The target is a DUF3291 domain-containing protein.

Target sequence: MTFISVTRLRLRSIRHLPGFAWFAVRSRNQASGAAGFRGGAVLADRRWTFWTVTAWDNRDSMRDYMTTGPHRSVMPRLAAWCDEASIVHWDQAHAELPTWAEADRRMRTEGRPSKVHRPGEHHAALSFPPPRETGAAPIMPAGRAKA

Starting minibinder sequence: DEDFLEDDEELEDFLEEIKNLSPSEKEELKEALSLMKSLYEYFVKSDDDDDDPEDYALKEKYFPKVFSKIYKVLYENEKQ

In silico complex, binder last:
Amino acid sequence: MTFISVTRLRLRSIRHLPGFAWFAVRSRNQASGAAGFRGGAVLADRRWTFWTVTAWDNRDSMRDYMTTGPHRSVMPRLAAWCDEASIVHWDQAHAELPTWAEADRRMRTEGRPSKVHRPGEHHAALSFPPPRETGAAPIMPAGRAKA
Amino acid sequence: DEDFLEDDEELEDFLEEIKNLSPSEKEELKEALSLMKSLYEYFVKSDDDDDDPEDYALKEKYFPKVFSKIYKVLYENEKQ
């Protein structure tokens, strides 16, 4: 079984991009070194929107990642930076990352909005437009090269 | 509104925070600056959010100045 986590974050203004990009690099490096991490990808979508998919051995590995280090430290800032924020998780029998179309379907049907200070029009109902399907950057486990 | 930078307390707080980074954190910030440039180029080429004049002005005026400010902080201590 593979545990999949998907987050979708839309910044309410490009002025938050410096802090967000700093967070994104630090949290990517945290994920690469995290126990139980199997890989992921980040998609920069339109309107300063970022989708992240990560795959884990289990839910506890993902929870450890989200509640420690740089990722934990930034959580209060994400609520101020974003006017749309949502998350969805699931278990699947295969190891492949979902397509962005599948991530989008799961987010709309099974996901939930995270708290944000100034929610946008599409936040509560998850009524945002679908993502573009190209341009993602992979996140690789740091220890994967050792057999 | 061209005085976005003059009232941007968040940017000033960020710039202050990055003045005291360790050498390894500075390398991560250089990587983040590279990421910011790539995202800026992507978002500038995207015309699908033109219906908000503030977003358009931020893309054209604000972001180049943000790069300059971050670059200055990263490299102002390399001399001496």

Every structure and every effect described here comes from computational prediction, and none has been confirmed by experiment.

## Step 1: D8I

The D8I variant, set against the starting design as baseline, is predicted to be a roughly equivalent binder. Loop residue D8 forms a salt bridge with target R15, whereas isoleucine finds no lasting partner. The binder's neighbouring D7 takes over the bridge, which may explain the tolerance. The mutation is not kept.

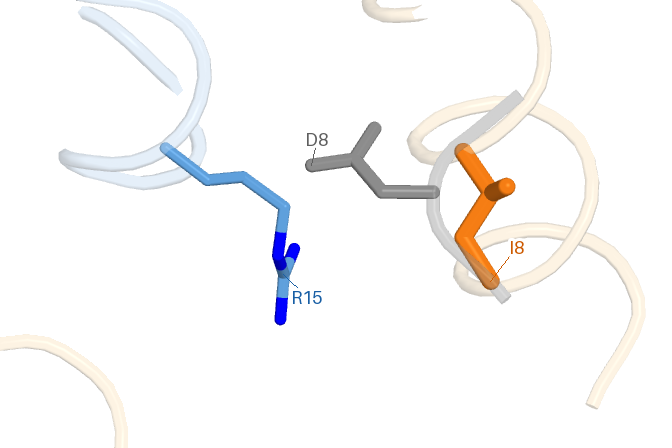
D8I beside target R15, with the old side chain in gray, the new one in orange and the target in blue. These views use one predicted model apiece and draw its polar contacts as dashes; only those that persist from model to model count as bonds in the text.

## Step 2: F14E, E25D and L39N

Together, F14E, E25D and L39N greatly weaken predicted binding. In the baseline, F14 in the binder's first helix lies against target P18, G19 and W22. In its second helix, L39 meets target L17 and F50, while E25 only grazes target W22. The variant cannot be placed reliably on the target, so its contacts are unknown. Putting polar groups against two nonpolar patches is a likely cause, and the baseline stands.

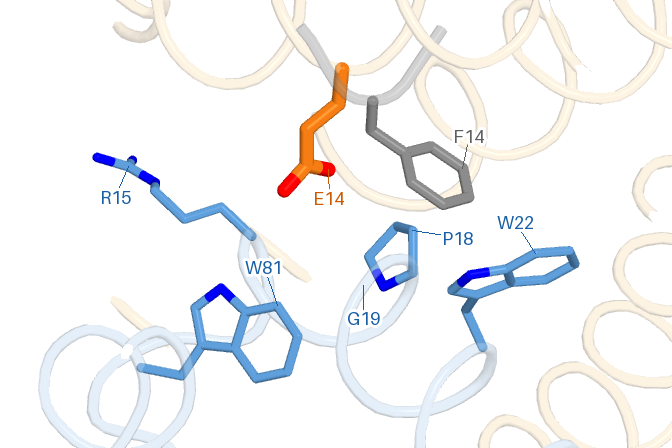
F14E with target R15, P18, G19, W22 and W81.

## Step 3: L29F

In comparison to the baseline, the binder carrying L29F shows a gain in predicted affinity. Both side chains reach from the second helix to target W22, but a phenyl ring plausibly offers the indole a broader surface. Nearby, binder E17 gains a hydrogen bond to the same tryptophan, while elsewhere D8 loses its bridge to target R15. L29F is carried into the new baseline.

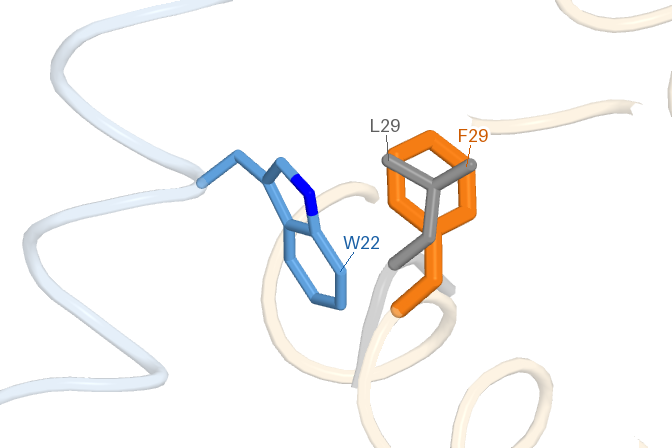
L29F beside target W22.

## Step 4: D7P, F43Y and D55E

Carrying D7P, F43Y and D55E, the modelled complex appears more stable than the baseline. In the second helix, Y43 preserves the ring's contacts with target W48 and F50 and adds a hydrogen bond to the backbone of target D45. In the third helix, D55 simply rests on target W48, whereas the longer E55 forms hydrogen bonds with target S13, W48 and the backbone of I14.

Binder loop position 7 has no persistent contact before or after. The new hydrogen bonds probably account for the gain, although no mutation is tested alone. All three join the baseline.

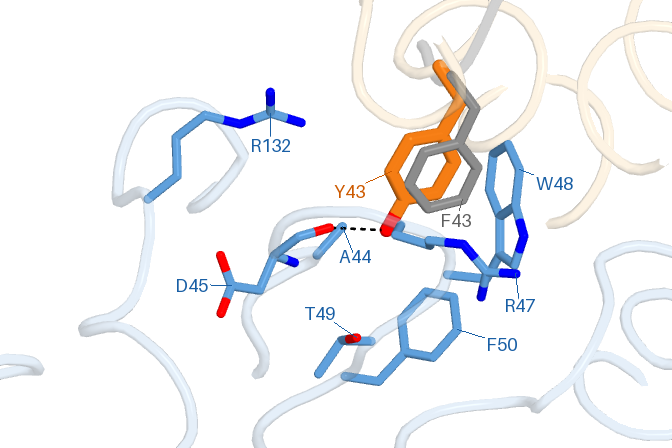
F43Y among target residues including D45, W48 and F50.

## Step 5: E28L, Y42R and K59Y

The binder bearing E28L, Y42R and K59Y is predicted to engage the target less tightly than the baseline does. Y42, in the second helix, fits against target A44, R132 and G135 and forms hydrogen bonds with target R132, T134 and the G135 backbone. Arginine retains almost none of this, perhaps because target R132 repels it.

Binder L28 exchanges a hydrogen bond to target N29 for contact with target V25, and Y59, in the third helix, keeps target I14 but loses W48. The cost cannot be divided among the mutations here, and none is kept.

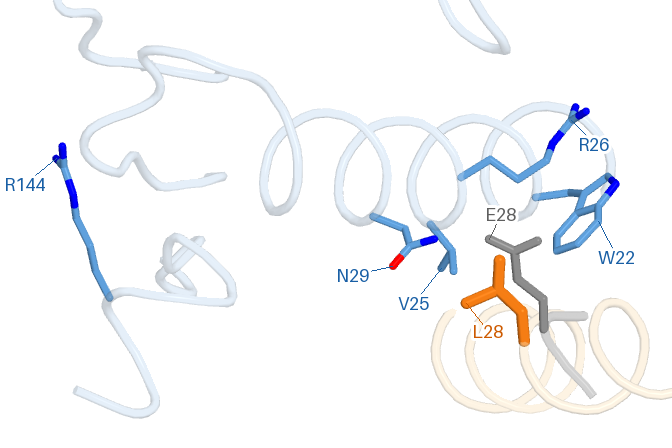
E28L with target W22, V25, R26 and N29.

## Step 6: F14L, D48E and K59Y

The computed effect of F14L, D48E and K59Y on binding, judged against the baseline, is a reduction. Binder loop residue D48 lies along target R46 and R47, bonds to the latter's backbone and forms a salt bridge with target R132. Glutamate holds none of these contacts despite its equal charge, which suggests that length matters. Binder L14 retains only target P18, and Y59 again loses target W48. Any of these losses could contribute, and the set is dropped.

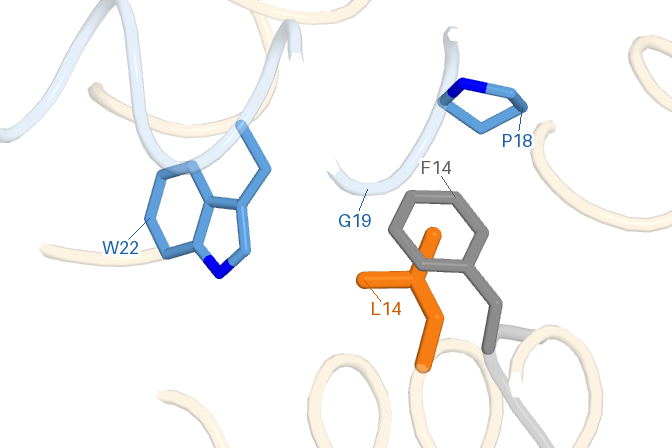
F14L with target P18, G19 and W22.

## Step 7: F14Y, Y42I and E55D

The variant with F14Y, Y42I and E55D is predicted to be a weaker binder than the baseline. Y14 keeps the phenylalanine's contacts and adds a hydrogen bond to the backbone of target P18. However, I42 only brushes target R132, and the shorter D55 scarcely reaches target S13, I14 and W48. Losing two groups of hydrogen bonds seems to outweigh the added bond, and the baseline is retained.

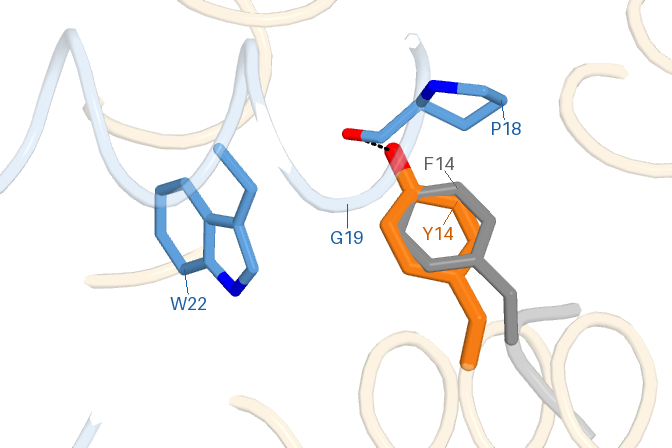
F14Y with target P18, G19 and W22.

## Step 8: K59Y

K59Y alone weakens predicted binding. The lysine spans target I14 and W48, while tyrosine lies against target I14 and L17. Its neighbours suffer too: binder E55 loses its hydrogen bond to target W48, and L58 loses contact with target I14. The bulky ring appears to disturb the fit of the third helix, and may explain part of the losses in steps 5 and 6. It is not adopted.

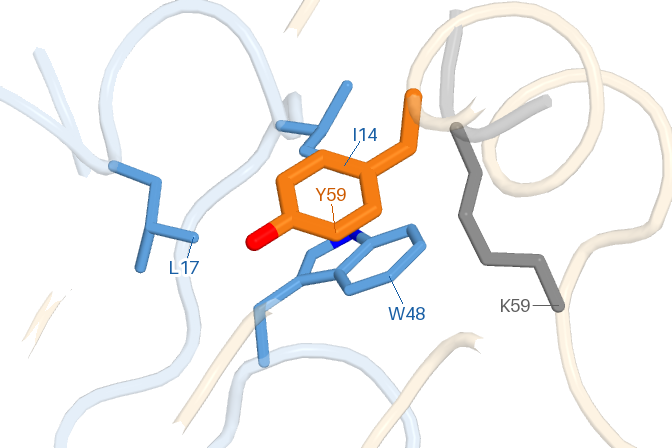
K59Y with target I14, L17 and W48.

## Step 9: E28L

Compared with the baseline, the binder carrying only E28L shows essentially no change in predicted affinity. From the second helix, both side chains touch target W22, and leucine replaces the hydrogen bond to target N29 with nonpolar contact to target V25. The exchange appears even, making this mutation an unlikely source of the loss in step 5. The baseline keeps E28.

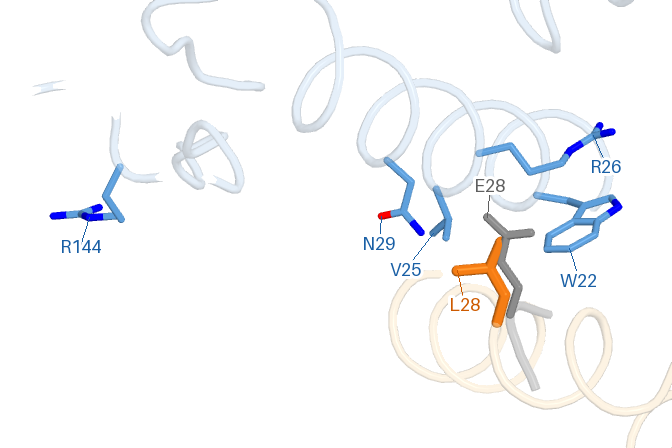
E28L amid target W22, V25, R26, N29 and R144.

## Step 10: E10T, F14Q and E55T

With E10T, F14Q and E55T, the modelled complex appears far less stable than the baseline. In the first helix, T10 gives up the hydrogen bond to target H16, and Q14 merely skims target G19 where phenylalanine covers a whole patch. T55 touches target W48 but makes none of the glutamate's hydrogen bonds. Loosening the first and third helices at once may explain the size of the loss. All three are discarded.

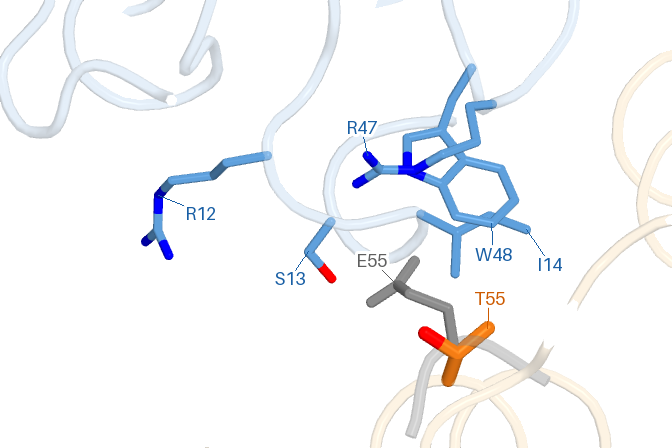
E55T with target R12, S13, I14, R47 and W48.

## Step 11: E10Q, Y43M and F63V

The binder bearing E10Q, Y43M and F63V is expected to hold the target much less tightly than the baseline does. M43 still meets target W48 and F50 but has no hydroxyl to offer the backbone of target D45. In the third helix, F63 covers target I14, L17 and P18, of which the smaller valine reaches only the first. Q10 loses the hydrogen bond to target H16. Polar and nonpolar losses probably add up, and the baseline stays.

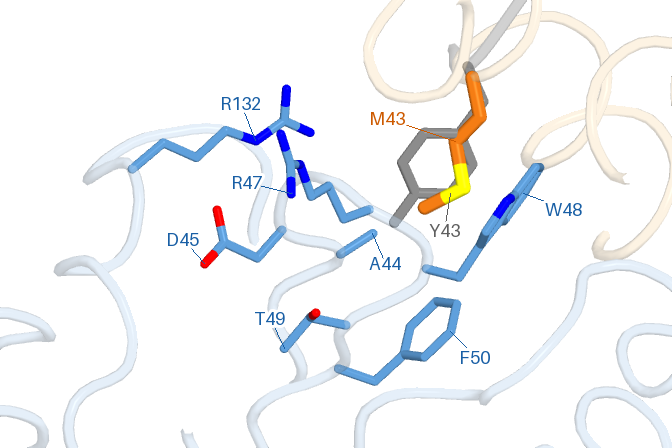
Y43M among target residues including D45, W48 and F50.

## Step 12: D8E, E25R and K59A

The predicted effect of D8E, E25R and K59A on binding is about neutral relative to the baseline. E8 loses the salt bridge to target R15, and R25 gains contact with target W22 while approaching the like charge of target R26. A59 still touches both target I14 and W48. This suggests that position 59 can do without its charge, although compensation among the mutations is possible. None is carried forward.

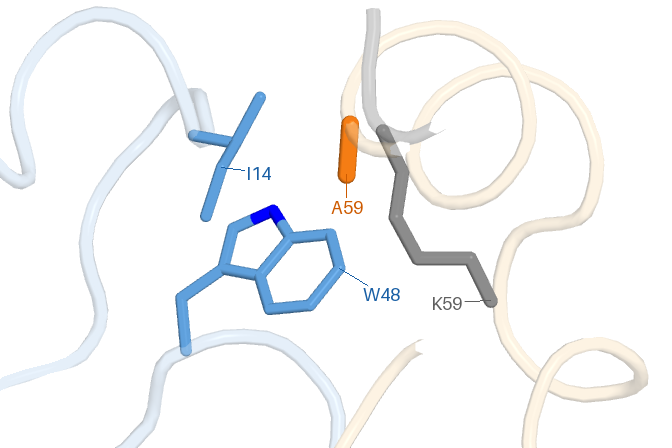
K59A with target I14 and W48.

## Step 13: F14L

Set against the baseline, the single F14L variant is predicted to be a comparable binder. Leucine stays on target P18 and gives up the ring's contacts with target G19 and W22. A nonpolar contact with the proline therefore seems sufficient, and the loss in step 6 more likely involves the other mutations made there. F14 remains in the baseline.

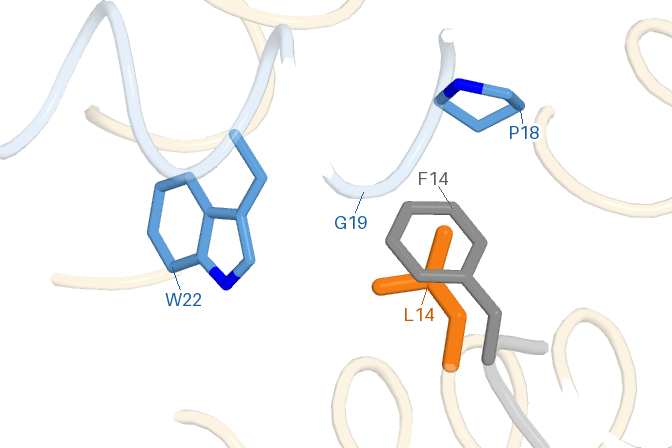
F14L beside target P18, G19 and W22.

## Step 14: D8N, L39F and L58T

The combination of D8N, L39F and L58T weakens computed binding. F39 adds target F20, A21 and A44 to the leucine's partners, target L17 and F50. In the third helix, T58 keeps target I14 and adds R15, while the uncharged N8 loses its bridge to that arginine.

The added contacts do not explain the outcome. Crowding by the ring is possible, since binder L35 loses target A21, but the lost charge or the more polar threonine could also be responsible. The baseline is unchanged.

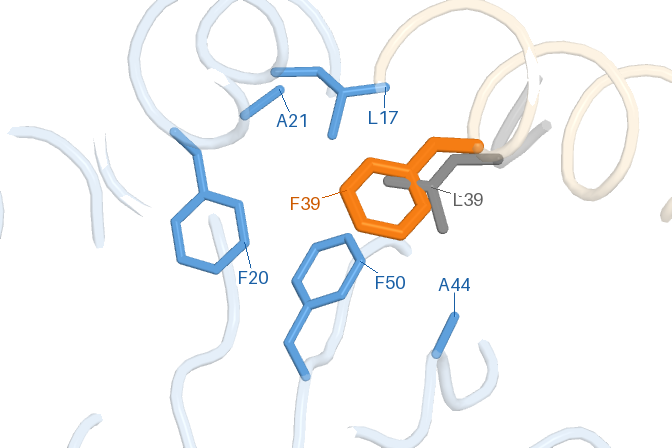
L39F with target L17, F20, A21, A44 and F50.

## Step 15: E28D, L58G and F63V

In comparison to the baseline, the binder carrying E28D, L58G and F63V shows a large loss of predicted affinity. D28 stays on target W22 but no longer bonds to target N29. G58 has no side chain to lay against target I14, and V63 again loses target L17 and P18. Stripping nonpolar surface from the third helix is a plausible cause, and glycine may also destabilize that helix. Both variants containing F63V fare very poorly, though it is never isolated. The set is rejected.

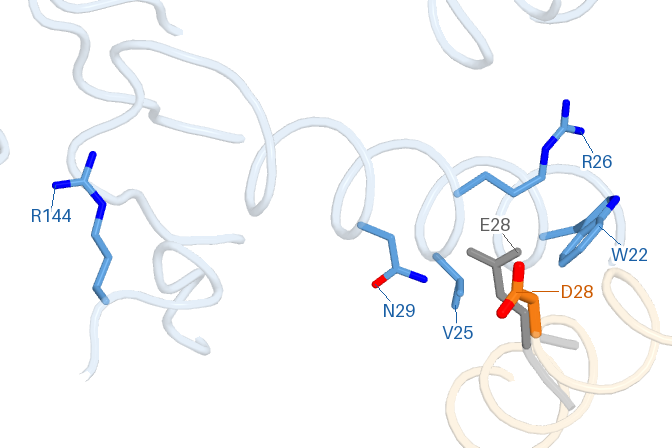
E28D with target W22, V25, R26 and N29.

## Step 16: E31Y

Carrying E31Y, the predicted complex appears less stable than the baseline. E31, in the second helix, touches target V25, forms a salt bridge with target R28 and accepts a hydrogen bond from target N29. Tyrosine rests on the first two and forms a hydrogen bond with the arginine, but loses both the charge pairing and the bond to the asparagine. An acid seems better suited here, and E31 is retained.

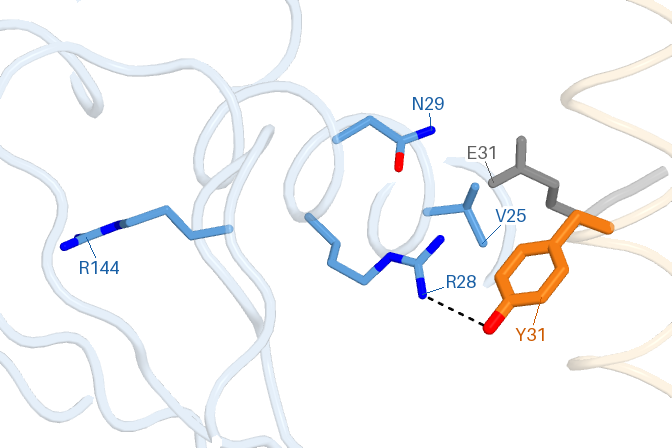
E31Y with target V25, R28, N29 and R144.

## Step 17: L21F, E31D and L58I

The binder bearing L21F, E31D and L58I is predicted to engage the target about as tightly as the baseline does. Loop residue F21 meets target W22 as leucine does, and I58 keeps target I14 while adding R15. D31 loses the hydrogen bond to target N29 but preserves the salt bridge with target R28. Read alongside step 16, this suggests that charge is the more important feature at position 31. The mutations are not adopted.

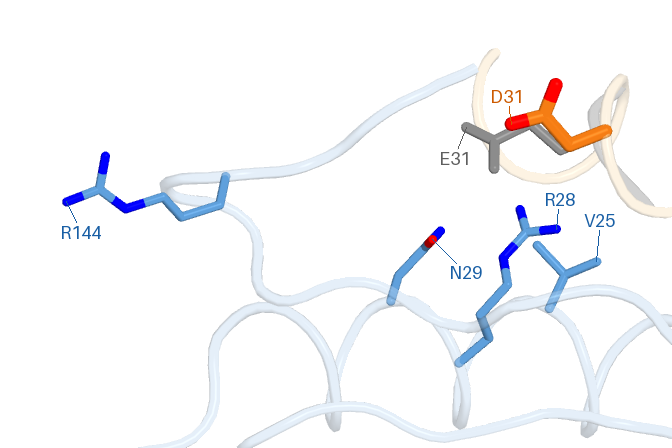
E31D with target V25, R28, N29 and R144.

## What the target favors

The best design is the baseline reached in step 4. It carries D7P, L29F, F43Y and D55E, and is predicted to bind far better than the starting design.

Final sequence: DEDFLEPDEELEDFLEEIKNLSPSEKEEFKEALSLMKSLYEYYVKSDDDDDDPEEYALKEKYFPKVFSKIYKVLYENEKQ

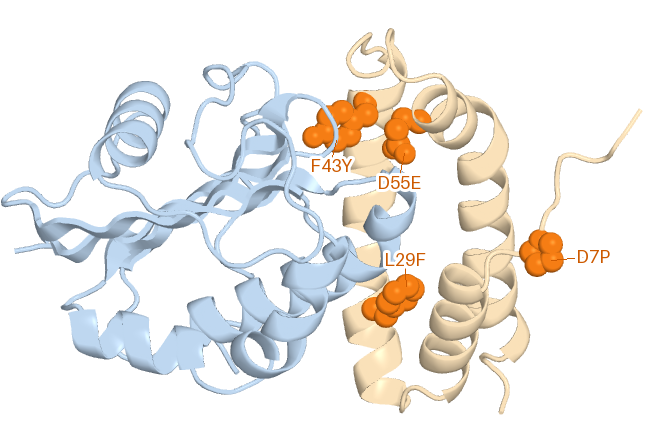
The whole final complex, with the target in pale blue, the binder in pale orange and the side chains that differ from the start as orange spheres.

The predictions favor a binder that covers the target's nonpolar helical surface from I14 to V25. This calls for phenylalanine at binder position 29 against target W22, phenylalanine or leucine at 14 against target P18, and probably a large hydrophobe at 63 and aliphatic side chains at 39 and 58. Binder A32, L35 and M36 complete this surface but are untested.

Around that core, the predictions favor polar groups of suitable reach and charge, though much of the evidence comes from combined mutations. Binder Y42 bonds to the target loop around R132, Y43 to the backbone of target D45, and E55 to target S13, I14 and W48. Aspartate at 48 suits target R47 and R132, and either acid at 31 pairs with target R28. Binder positions 8 and 28 are more forgiving.

The predictions disfavor tyrosine at binder positions 31 and 59. Less certainly, they disfavor strongly polar residues at 14 and 39, small ones at 58 and 63, a shorter side chain at 55, and the replacement of Y42 or Y43.